The target was a DUF488 family protein from Pseudomonadota.

Target sequence: MPREPLIGTFRIGDPGRESDGLRIAATRRPPRGVAKERWTKDGWFDVWLPVIAPSTELLAAHRRLLGEDATWRRFARAYRAEMEKLEPRQTIAFLAHLGQRMRISVGCYCEDEAHCHRSLLRRAIEQRIPGA

Starting nanobody, numbered sequentially along the chain: QVQLVESGGGLVQAGGSLRLSCGASGTTLRVDDFGWYRQASGKQRELVASIDSKGTTYYADSVKGRFTISRDNAKNTVYLQMNSLKPEDTAVYYCKAAIKVGRLYLYYWGQGTQVTVSS

This is the structural model for those sequences.
Amino acid sequence: MPREPLIGTFRIGDPGRESDGLRIAATRRPPRGVAKERWTKDGWFDVWLPVIAPSTELLAAHRRLLGEDATWRRFARAYRAEMEKLEPRQTIAFLAHLGQRMRISVGCYCEDEAHCHRSLLRRAIEQRIPGA
Amino acid sequence: QVQLVESGGGLVQAGGSLRLSCGASGTTLRVDDFGWYRQASGKQRELVASIDSKGTTYYADSVKGRFTISRDNAKNTVYLQMNSLKPEDTAVYYCKAAIKVGRLYLYYWGQGTQVTVSS
């Protein structure tokens, strides 16, 4: 049986799972029309952290290249480069320490996890956790 | 407050058996998930076996068929029966407990118990 990953992922808008633990949204914007007080209550997420989302510039560039398979590799490389900047890098280091002490999951709106920055983010956090 | 205490480690000859225990104290909450990890000298800590609240188990490939994890929910205790021990099983073994508090799963670790398997 495959082992469940130490750091979870989720799609914002899907039903929450108890196994998600603390649900962290790695998005540029919160869901439209949802008051902040309802984020946890209505099962969206617990914490919104735009610092670990792709920049507005990267999202705009990616939209102009929609429909190309090579677009994902370019996006992934750019996203990883953005996450090496001081603030997101420090946030990822903090999340790695937190993930050693409690279950956390990172999420975004994208339908396909394999082609979403949340898969890259999960790996980046796990790489900082011994035995992940 | 919450404390995990491992016991049952020691020195054993290859082919022998040991039974590790780990009890959670300092809480009235039931442990949701238990895990056993081990760390050999100079190596990173690795997951050996785990058991969730439903009794579903996982085993690392290196220990399948030799180790058995079990739990006693009334005592908030997890066990690791280790049979057919090999020198490569030598490590400090750590107990991990995940306890659900509200919607969060908090992790607690034991201090570790040494297992040494001589050839």

All structures and effects below were computed, and none was confirmed by experiment.

## Variant 1

Leu104Tyr+Leu106Val+Tyr107Lys altered CDR3. Leu104 had contacted target Leu22, both leucines had touched Met102, and Tyr107 had lain along target residues 101–103, with a backbone hydrogen bond to Arg101. The variant was predicted to bind less tightly than the current lead, the starting design. No reliable pose emerged, possibly because this largely nonpolar packing was disrupted.

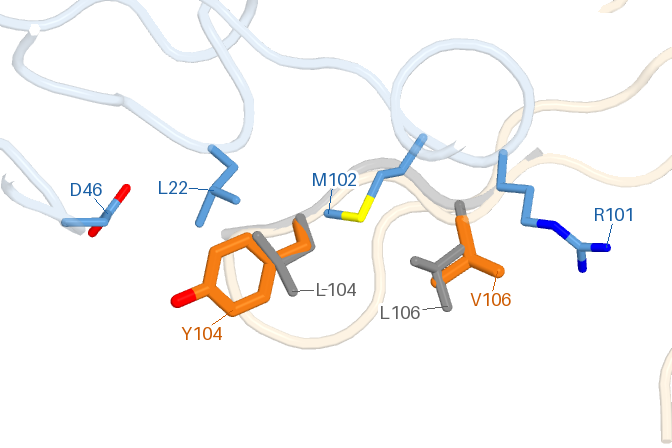
Leu104Tyr and Leu106Val overlaid on the earlier pose near target Leu22 and Met102, with old side chains gray, new ones orange and target residues blue. Dashes in these pictures mark polar contacts in a single prediction; the text follows the consensus of the predictions, so the two can differ.

## Variant 2

Tyr58Glu replaced a CDR2 ring resting against target Arg3. Predicted affinity was roughly maintained, and the lead stood. Glu58 contacted target Pro2 instead, while binder Trp109 gained a hydrogen bond to the target's Gln100 backbone, perhaps offsetting the lost packing.

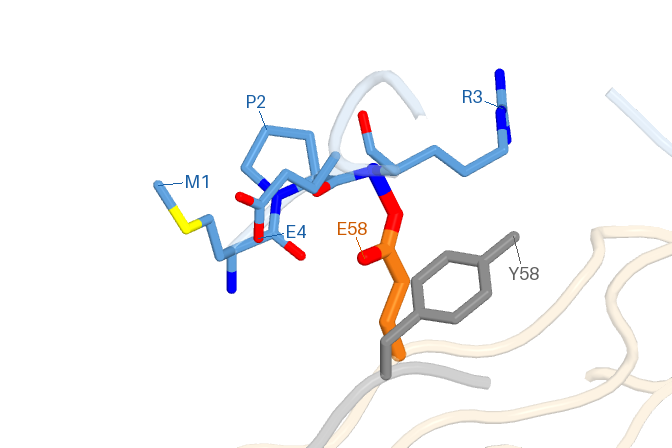
Tyr58Glu beside target Pro2 and Arg3.

## Variant 3

Arg103Lys+Tyr107Glu changed the binder's salt-bridge partner for target Asp46 and the ring lying along target residues 101–103. Against the current lead, the prediction was worse. The complex could not be placed confidently. Lysine keeps the charge but lacks arginine's forked hydrogen-bonding group, and glutamate offers little packing surface; either might have mattered.

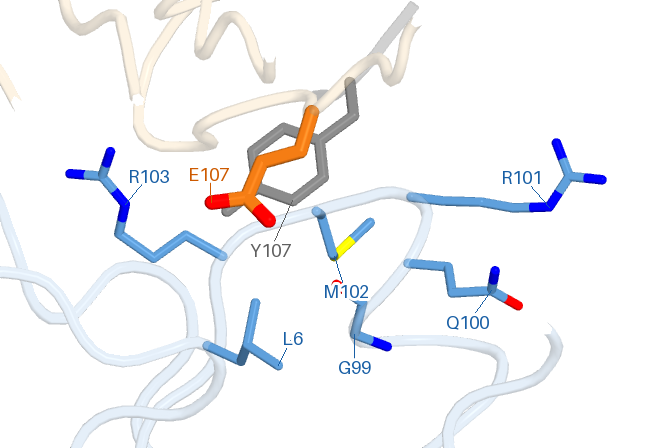
Tyr107Glu beside target Arg101, Met102 and Arg103.

## Variant 4

Leu106Pro replaced a CDR3 side chain that had packed against target Met102. The predicted effect on affinity was beneficial, and this became the current lead. Pro106 only grazed target Arg101 and Met102, and binder Leu104 lost its Met102 contact. However, binder Asp32 and Asp33 formed salt bridges with target Arg103, and the binder's own Arg103 reached target Thr40. Proline restricts the backbone and may have favored a better-fitting loop shape.

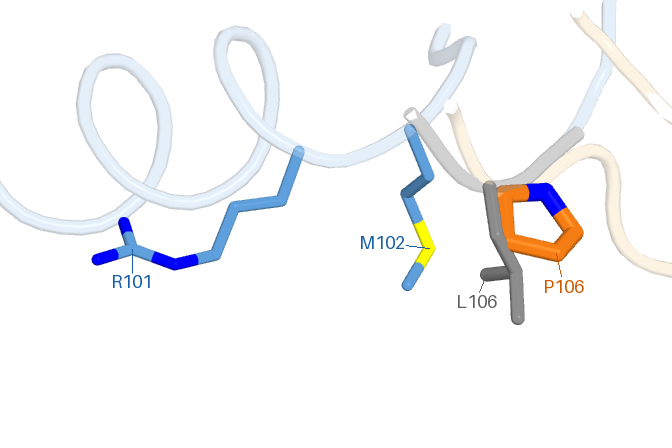
Leu106Pro beside target Arg101 and Met102.

## Variant 5

Thr57Val changed a CDR2 residue with no consistent target contact. The modelled result looked neutral, and the edit was not kept. Binder Leu104 regained target Met102, but Val57 stayed clear of the target, which probably explained the indifference.

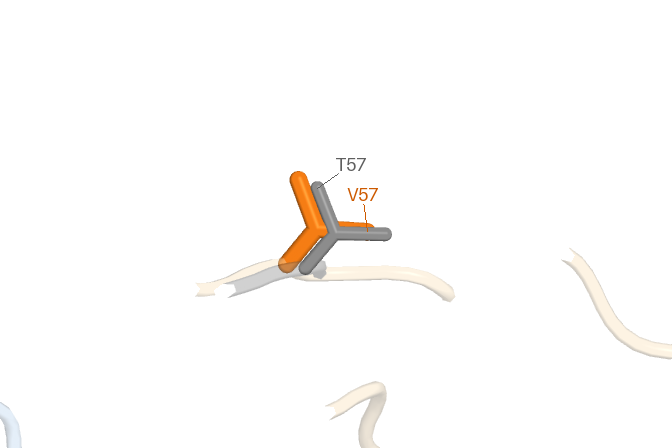
Thr57Val, with no target residue close enough to draw.

## Variant 6

Arg103Thr replaced the binder's CDR3 arginine, which had contacted target Thr40 and paired with Asp46. Introducing it was predicted to weaken binding greatly, and no dependable pose remained. This single edit suggested that short, neutral threonine could not replace the reach and charge needed at Asp46.

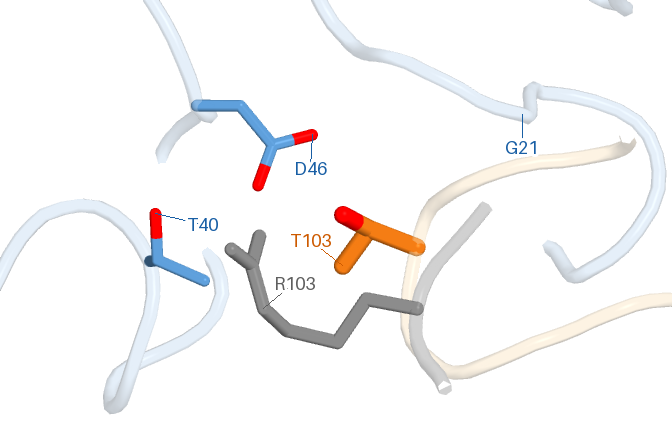
Arg103Thr overlaid on the earlier pose near target Thr40 and Asp46.

## Variant 7

Asp33Gln+Tyr105His spanned CDR1 and CDR3. Asp33 had paired with target Arg103. Tyr105 had hydrogen-bonded to target Glu18 and the Arg103 backbone, packing against both residues and Gly21. The modelled complex was far weaker than the current lead's, with an uncertain pose that left the two edits' roles unresolved.

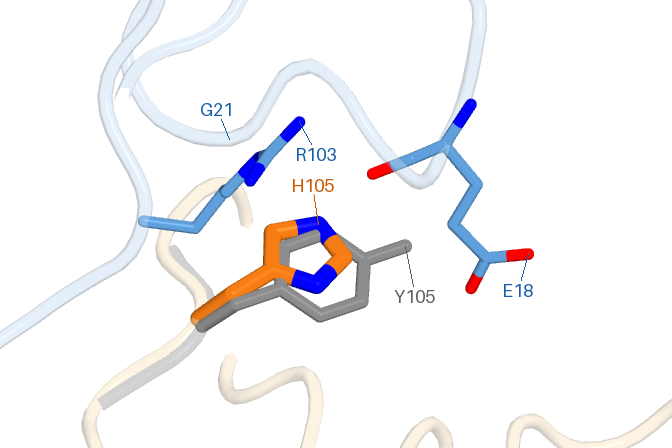
Tyr105His near target Glu18, Gly21 and Arg103.

## Variant 8

Arg103Ser+Tyr107Asp replaced the binder residues that had paired with target Asp46 and covered target residues 100–103, respectively. Predicted affinity fell sharply, and no convincing complex formed. Both replacements were short and polar, and presumably preserved neither the salt bridge nor the broad packing.

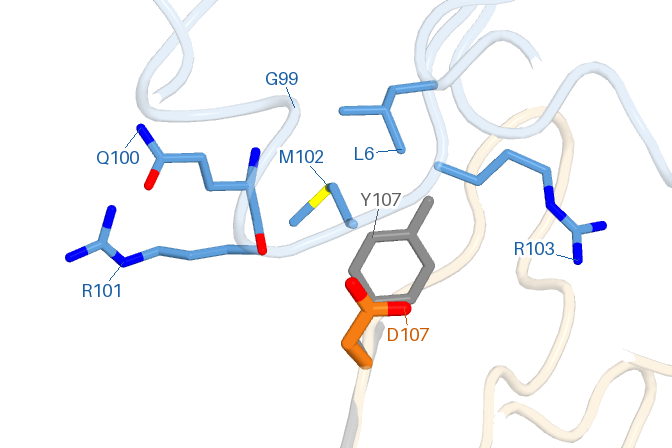
Tyr107Asp overlaid on the earlier pose along target Gln100 to Arg103.

## Variant 9

Arg103Phe+Tyr105Phe removed the binder's charge facing target Asp46 and its hydroxyl near target Glu18. The prediction was far worse than for the current lead, and the pose was unreliable. Phenylalanine cannot form a salt bridge, so the change at 103 might have sufficed, as in variant 6.

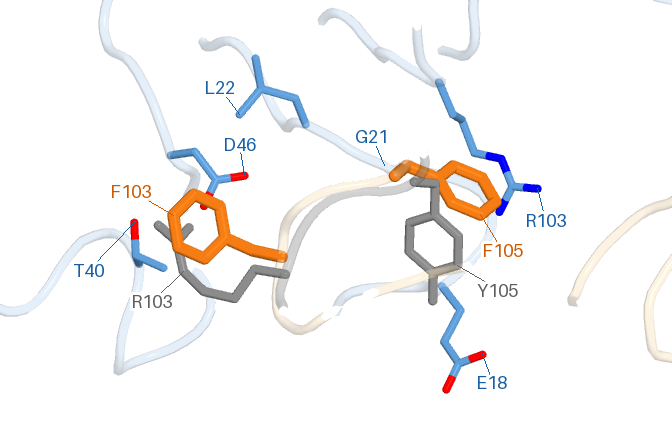
Arg103Phe and Tyr105Phe overlaid on the earlier pose near target Glu18, Thr40 and Asp46.

## Variant 10

Ser50Pro+Tyr58Asn+Pro106Ser altered CDR2 and CDR3. Ser50 had lacked steady contacts, Tyr58 had brushed target Pro2 and Arg3, and Pro106 had grazed Arg101 and Met102. The expected effect on affinity was strongly detrimental, with no settled pose. Such light contacts explained little, but adding one proline and removing another may have disturbed the backbone.

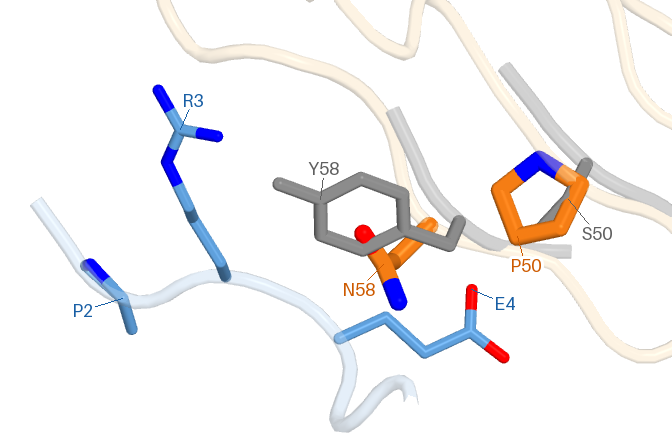
Ser50Pro and Tyr58Asn overlaid on the earlier pose near target Pro2 and Arg3.

## Variant 11

Asp33Tyr+Tyr105Ile+Pro106Thr changed two binder residues engaging target Arg103, plus the proline beside target Met102. In the prediction, this looked like a large step backward. The binder found no clear placement, possibly because adjacent β-branched residues reshaped CDR3, although no edit was isolated.

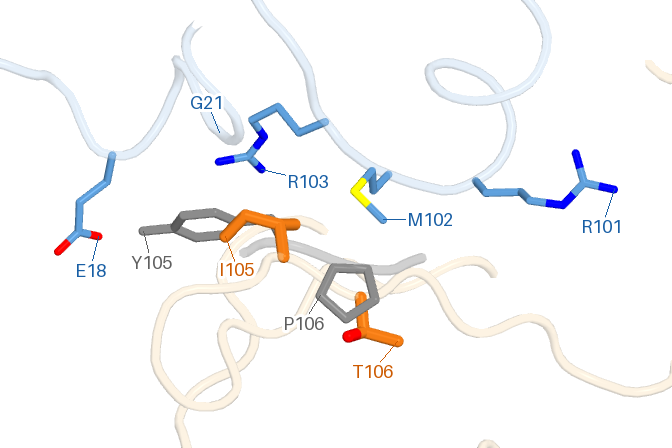
Tyr105Ile and Pro106Thr overlaid on the earlier pose near target Glu18, Met102 and Arg103.

## Variant 12

Asp33Ser+Thr56Met replaced a salt-bridge partner of target Arg103 and a CDR2 residue without stable contacts. Introducing the pair was predicted to improve binding, and it became the current lead. Ser33 hydrogen-bonded to target Arg103, while Met56 made no steady contact. Binder Tyr105 gained a hydrogen bond to the target's Glu18 backbone and packing against Ser19. A charge at 33 thus appeared dispensable, though neither edit could be credited alone.

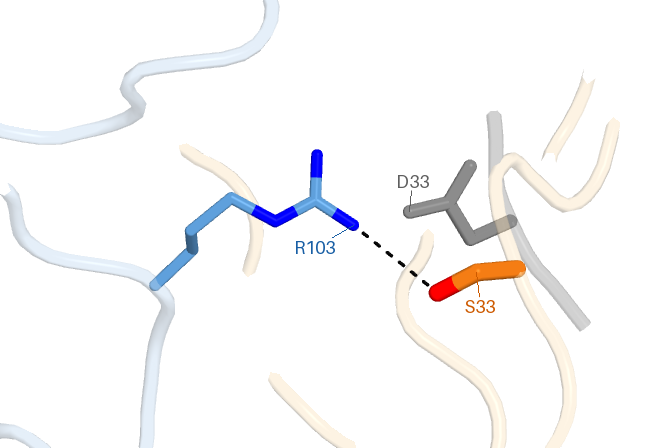
Asp33Ser beside target Arg103.

## Variant 13

Thr57Val was tested on the new lead, where Thr57 lightly touched target Met1. The variant was predicted to bind about as tightly and was not retained. Similarly sized valine made the same glancing contact, suggesting that the hydroxyl contributed little.

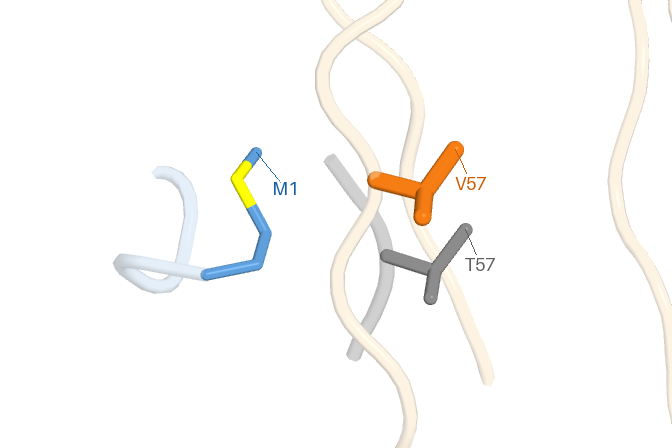
Thr57Val beside target Met1.

## Variant 14

Thr57Val+Tyr105Met combined that edit near target Met1 with replacement of the ring contacting target Glu18, Ser19, Gly21 and Arg103. Predicted affinity decreased greatly, and no trustworthy pose resulted. Since Thr57Val alone had been neutral, losing the tyrosine's contacts was the likelier cause in this background.

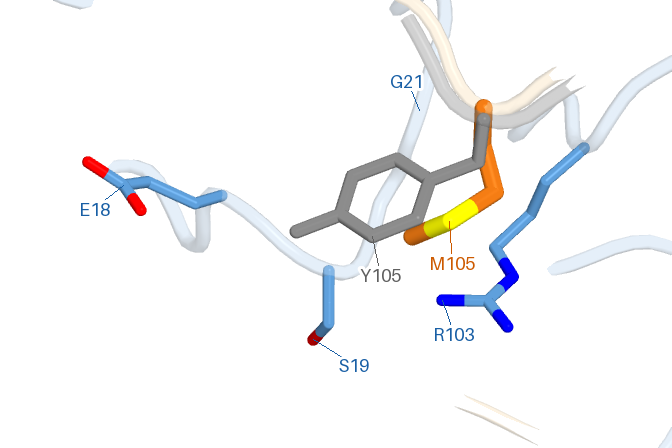
Tyr105Met overlaid on the earlier pose near target Glu18, Ser19, Gly21 and Arg103.

## Variant 15

Val31Ile+Asp32Asn+Tyr105Met replaced the same tyrosine alongside two CDR1 residues. Val31 had made no regular contact, and Asp32 had paired with target Arg103. The prediction was better than for the current lead, and all three edits were carried forward.

Met105 kept the backbone hydrogen bond and packing with target Arg103, Asn32 grazed Ser19, and Ile31 still lacked steady contacts. Binder Ser33 lost its bond to target Arg103, and binder Lys100 its salt bridge with Glu18. These contacts did not explain the gain, but the contrast with variant 14 suggested that methionine's suitability depended on the accompanying edits, plausibly those in CDR1.

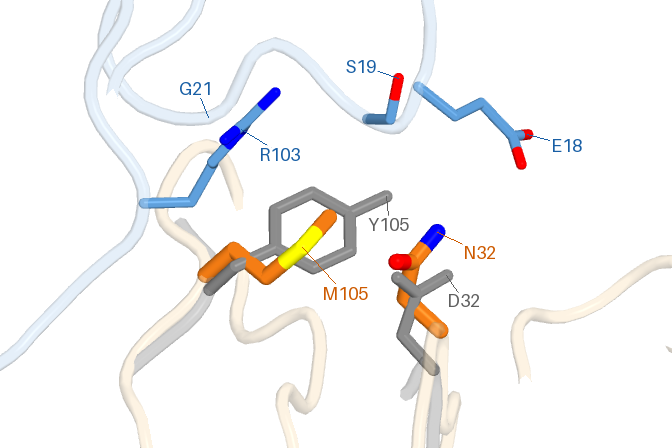
Asp32Asn and Tyr105Met near target Ser19 and Arg103.

## Variant 16

Ala98Ser+Tyr107Phe changed a CDR3 alanine lacking steady contacts and the tyrosine covering target residues 100–103. The computed effect on affinity was severely detrimental, leaving no credible pose. Phenylalanine retains the ring, so the lost hydroxyl or new polarity at 98 may have been responsible; the contacts did not distinguish them.

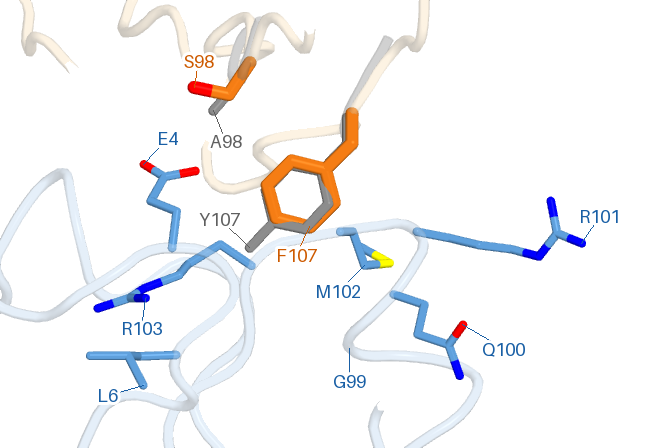
Ala98Ser and Tyr107Phe with target Gln100 to Arg103.

## Variant 17

Arg30Asn+Arg103Thr+Pro106Trp replaced a CDR1 arginine brushing target Glu18, the arginine paired with Asp46, and the proline near Met102. The modelled result looked like a major setback, without a well-defined pose. Arg103Thr had been very damaging alone, so losing that salt bridge was probably enough.

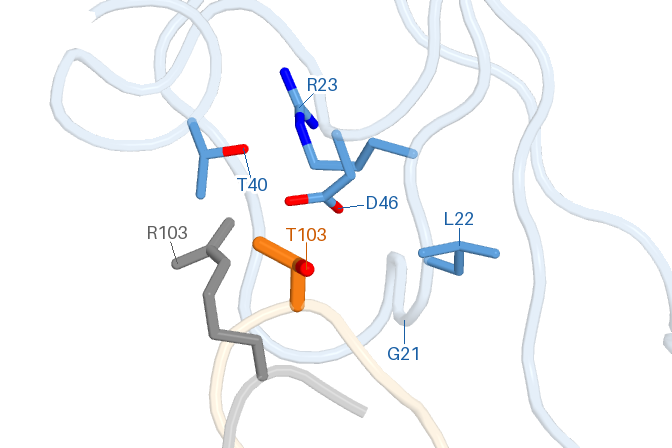
Arg103Thr overlaid on the earlier pose near target Thr40 and Asp46.

## Variant 18

Asn32Lys+Pro106Ala+Tyr107Phe altered light contacts with target Ser19, Arg101 and Met102, and the extensive contact along target residues 100–103. Introducing these edits was predicted to weaken binding markedly, and the pose became uncertain. Added positive charge near an arginine-rich surface, a looser loop or the missing hydroxyl could each have contributed.

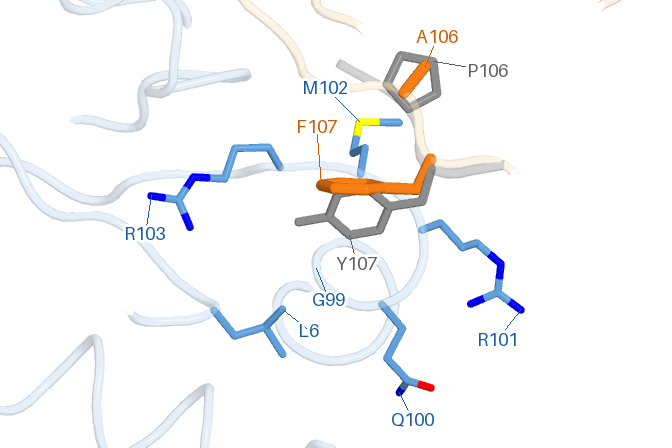
Pro106Ala and Tyr107Phe overlaid on the earlier pose along target Gln100 to Arg103.

## Final design and target preferences

Variant 15 was the best overall, carrying Val31Ile+Asp32Asn+Asp33Ser+Thr56Met+Tyr105Met+Leu106Pro. It had a confidently modelled interface and far better predicted binding than the starting design.

Final sequence: QVQLVESGGGLVQAGGSLRLSCGASGTTLRINSFGWYRQASGKQRELVASIDSKGMTYYADSVKGRFTISRDNAKNTVYLQMNSLKPEDTAVYYCKAAIKVGRLMPYYWGQGTQVTVSS

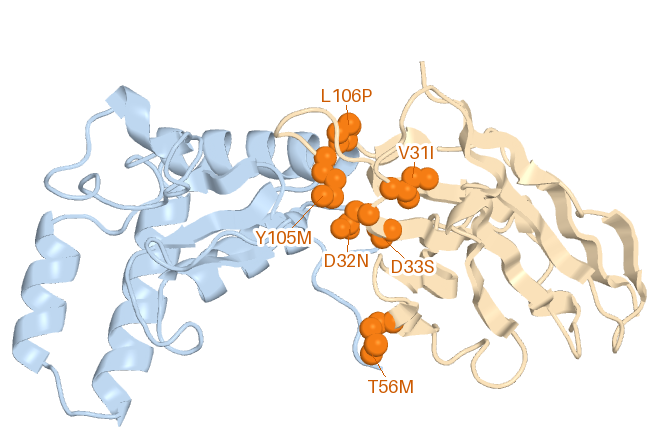
The final complex, with the target pale blue, the binder pale orange and side chains differing from the start as orange spheres.

The predictions favored an interface carried by CDR3: arginine at 103 to reach target Asp46 and Thr40, leucine at 104 against Leu22, and tyrosine at 107 along target residues 100–103. The backbones of binder residues 105 and 107 paired with target Arg103 and Arg101, respectively. Position 105 accepted tyrosine or, alongside the CDR1 edits, methionine. Proline at 106 was the only edit to help on its own, probably through loop shape.

At the periphery, binder Leu47, Met56 and Tyr58 packed against target residues 1–3. Positions 57 and 58 tolerated the single edits tested, and neutral polar residues served at 32 and 33.

The predictions argued most directly against replacing binder Arg103. Every variant that replaced Tyr107 or Pro106 also fared worse, even with conservative substitutions, although those edits were never tested alone.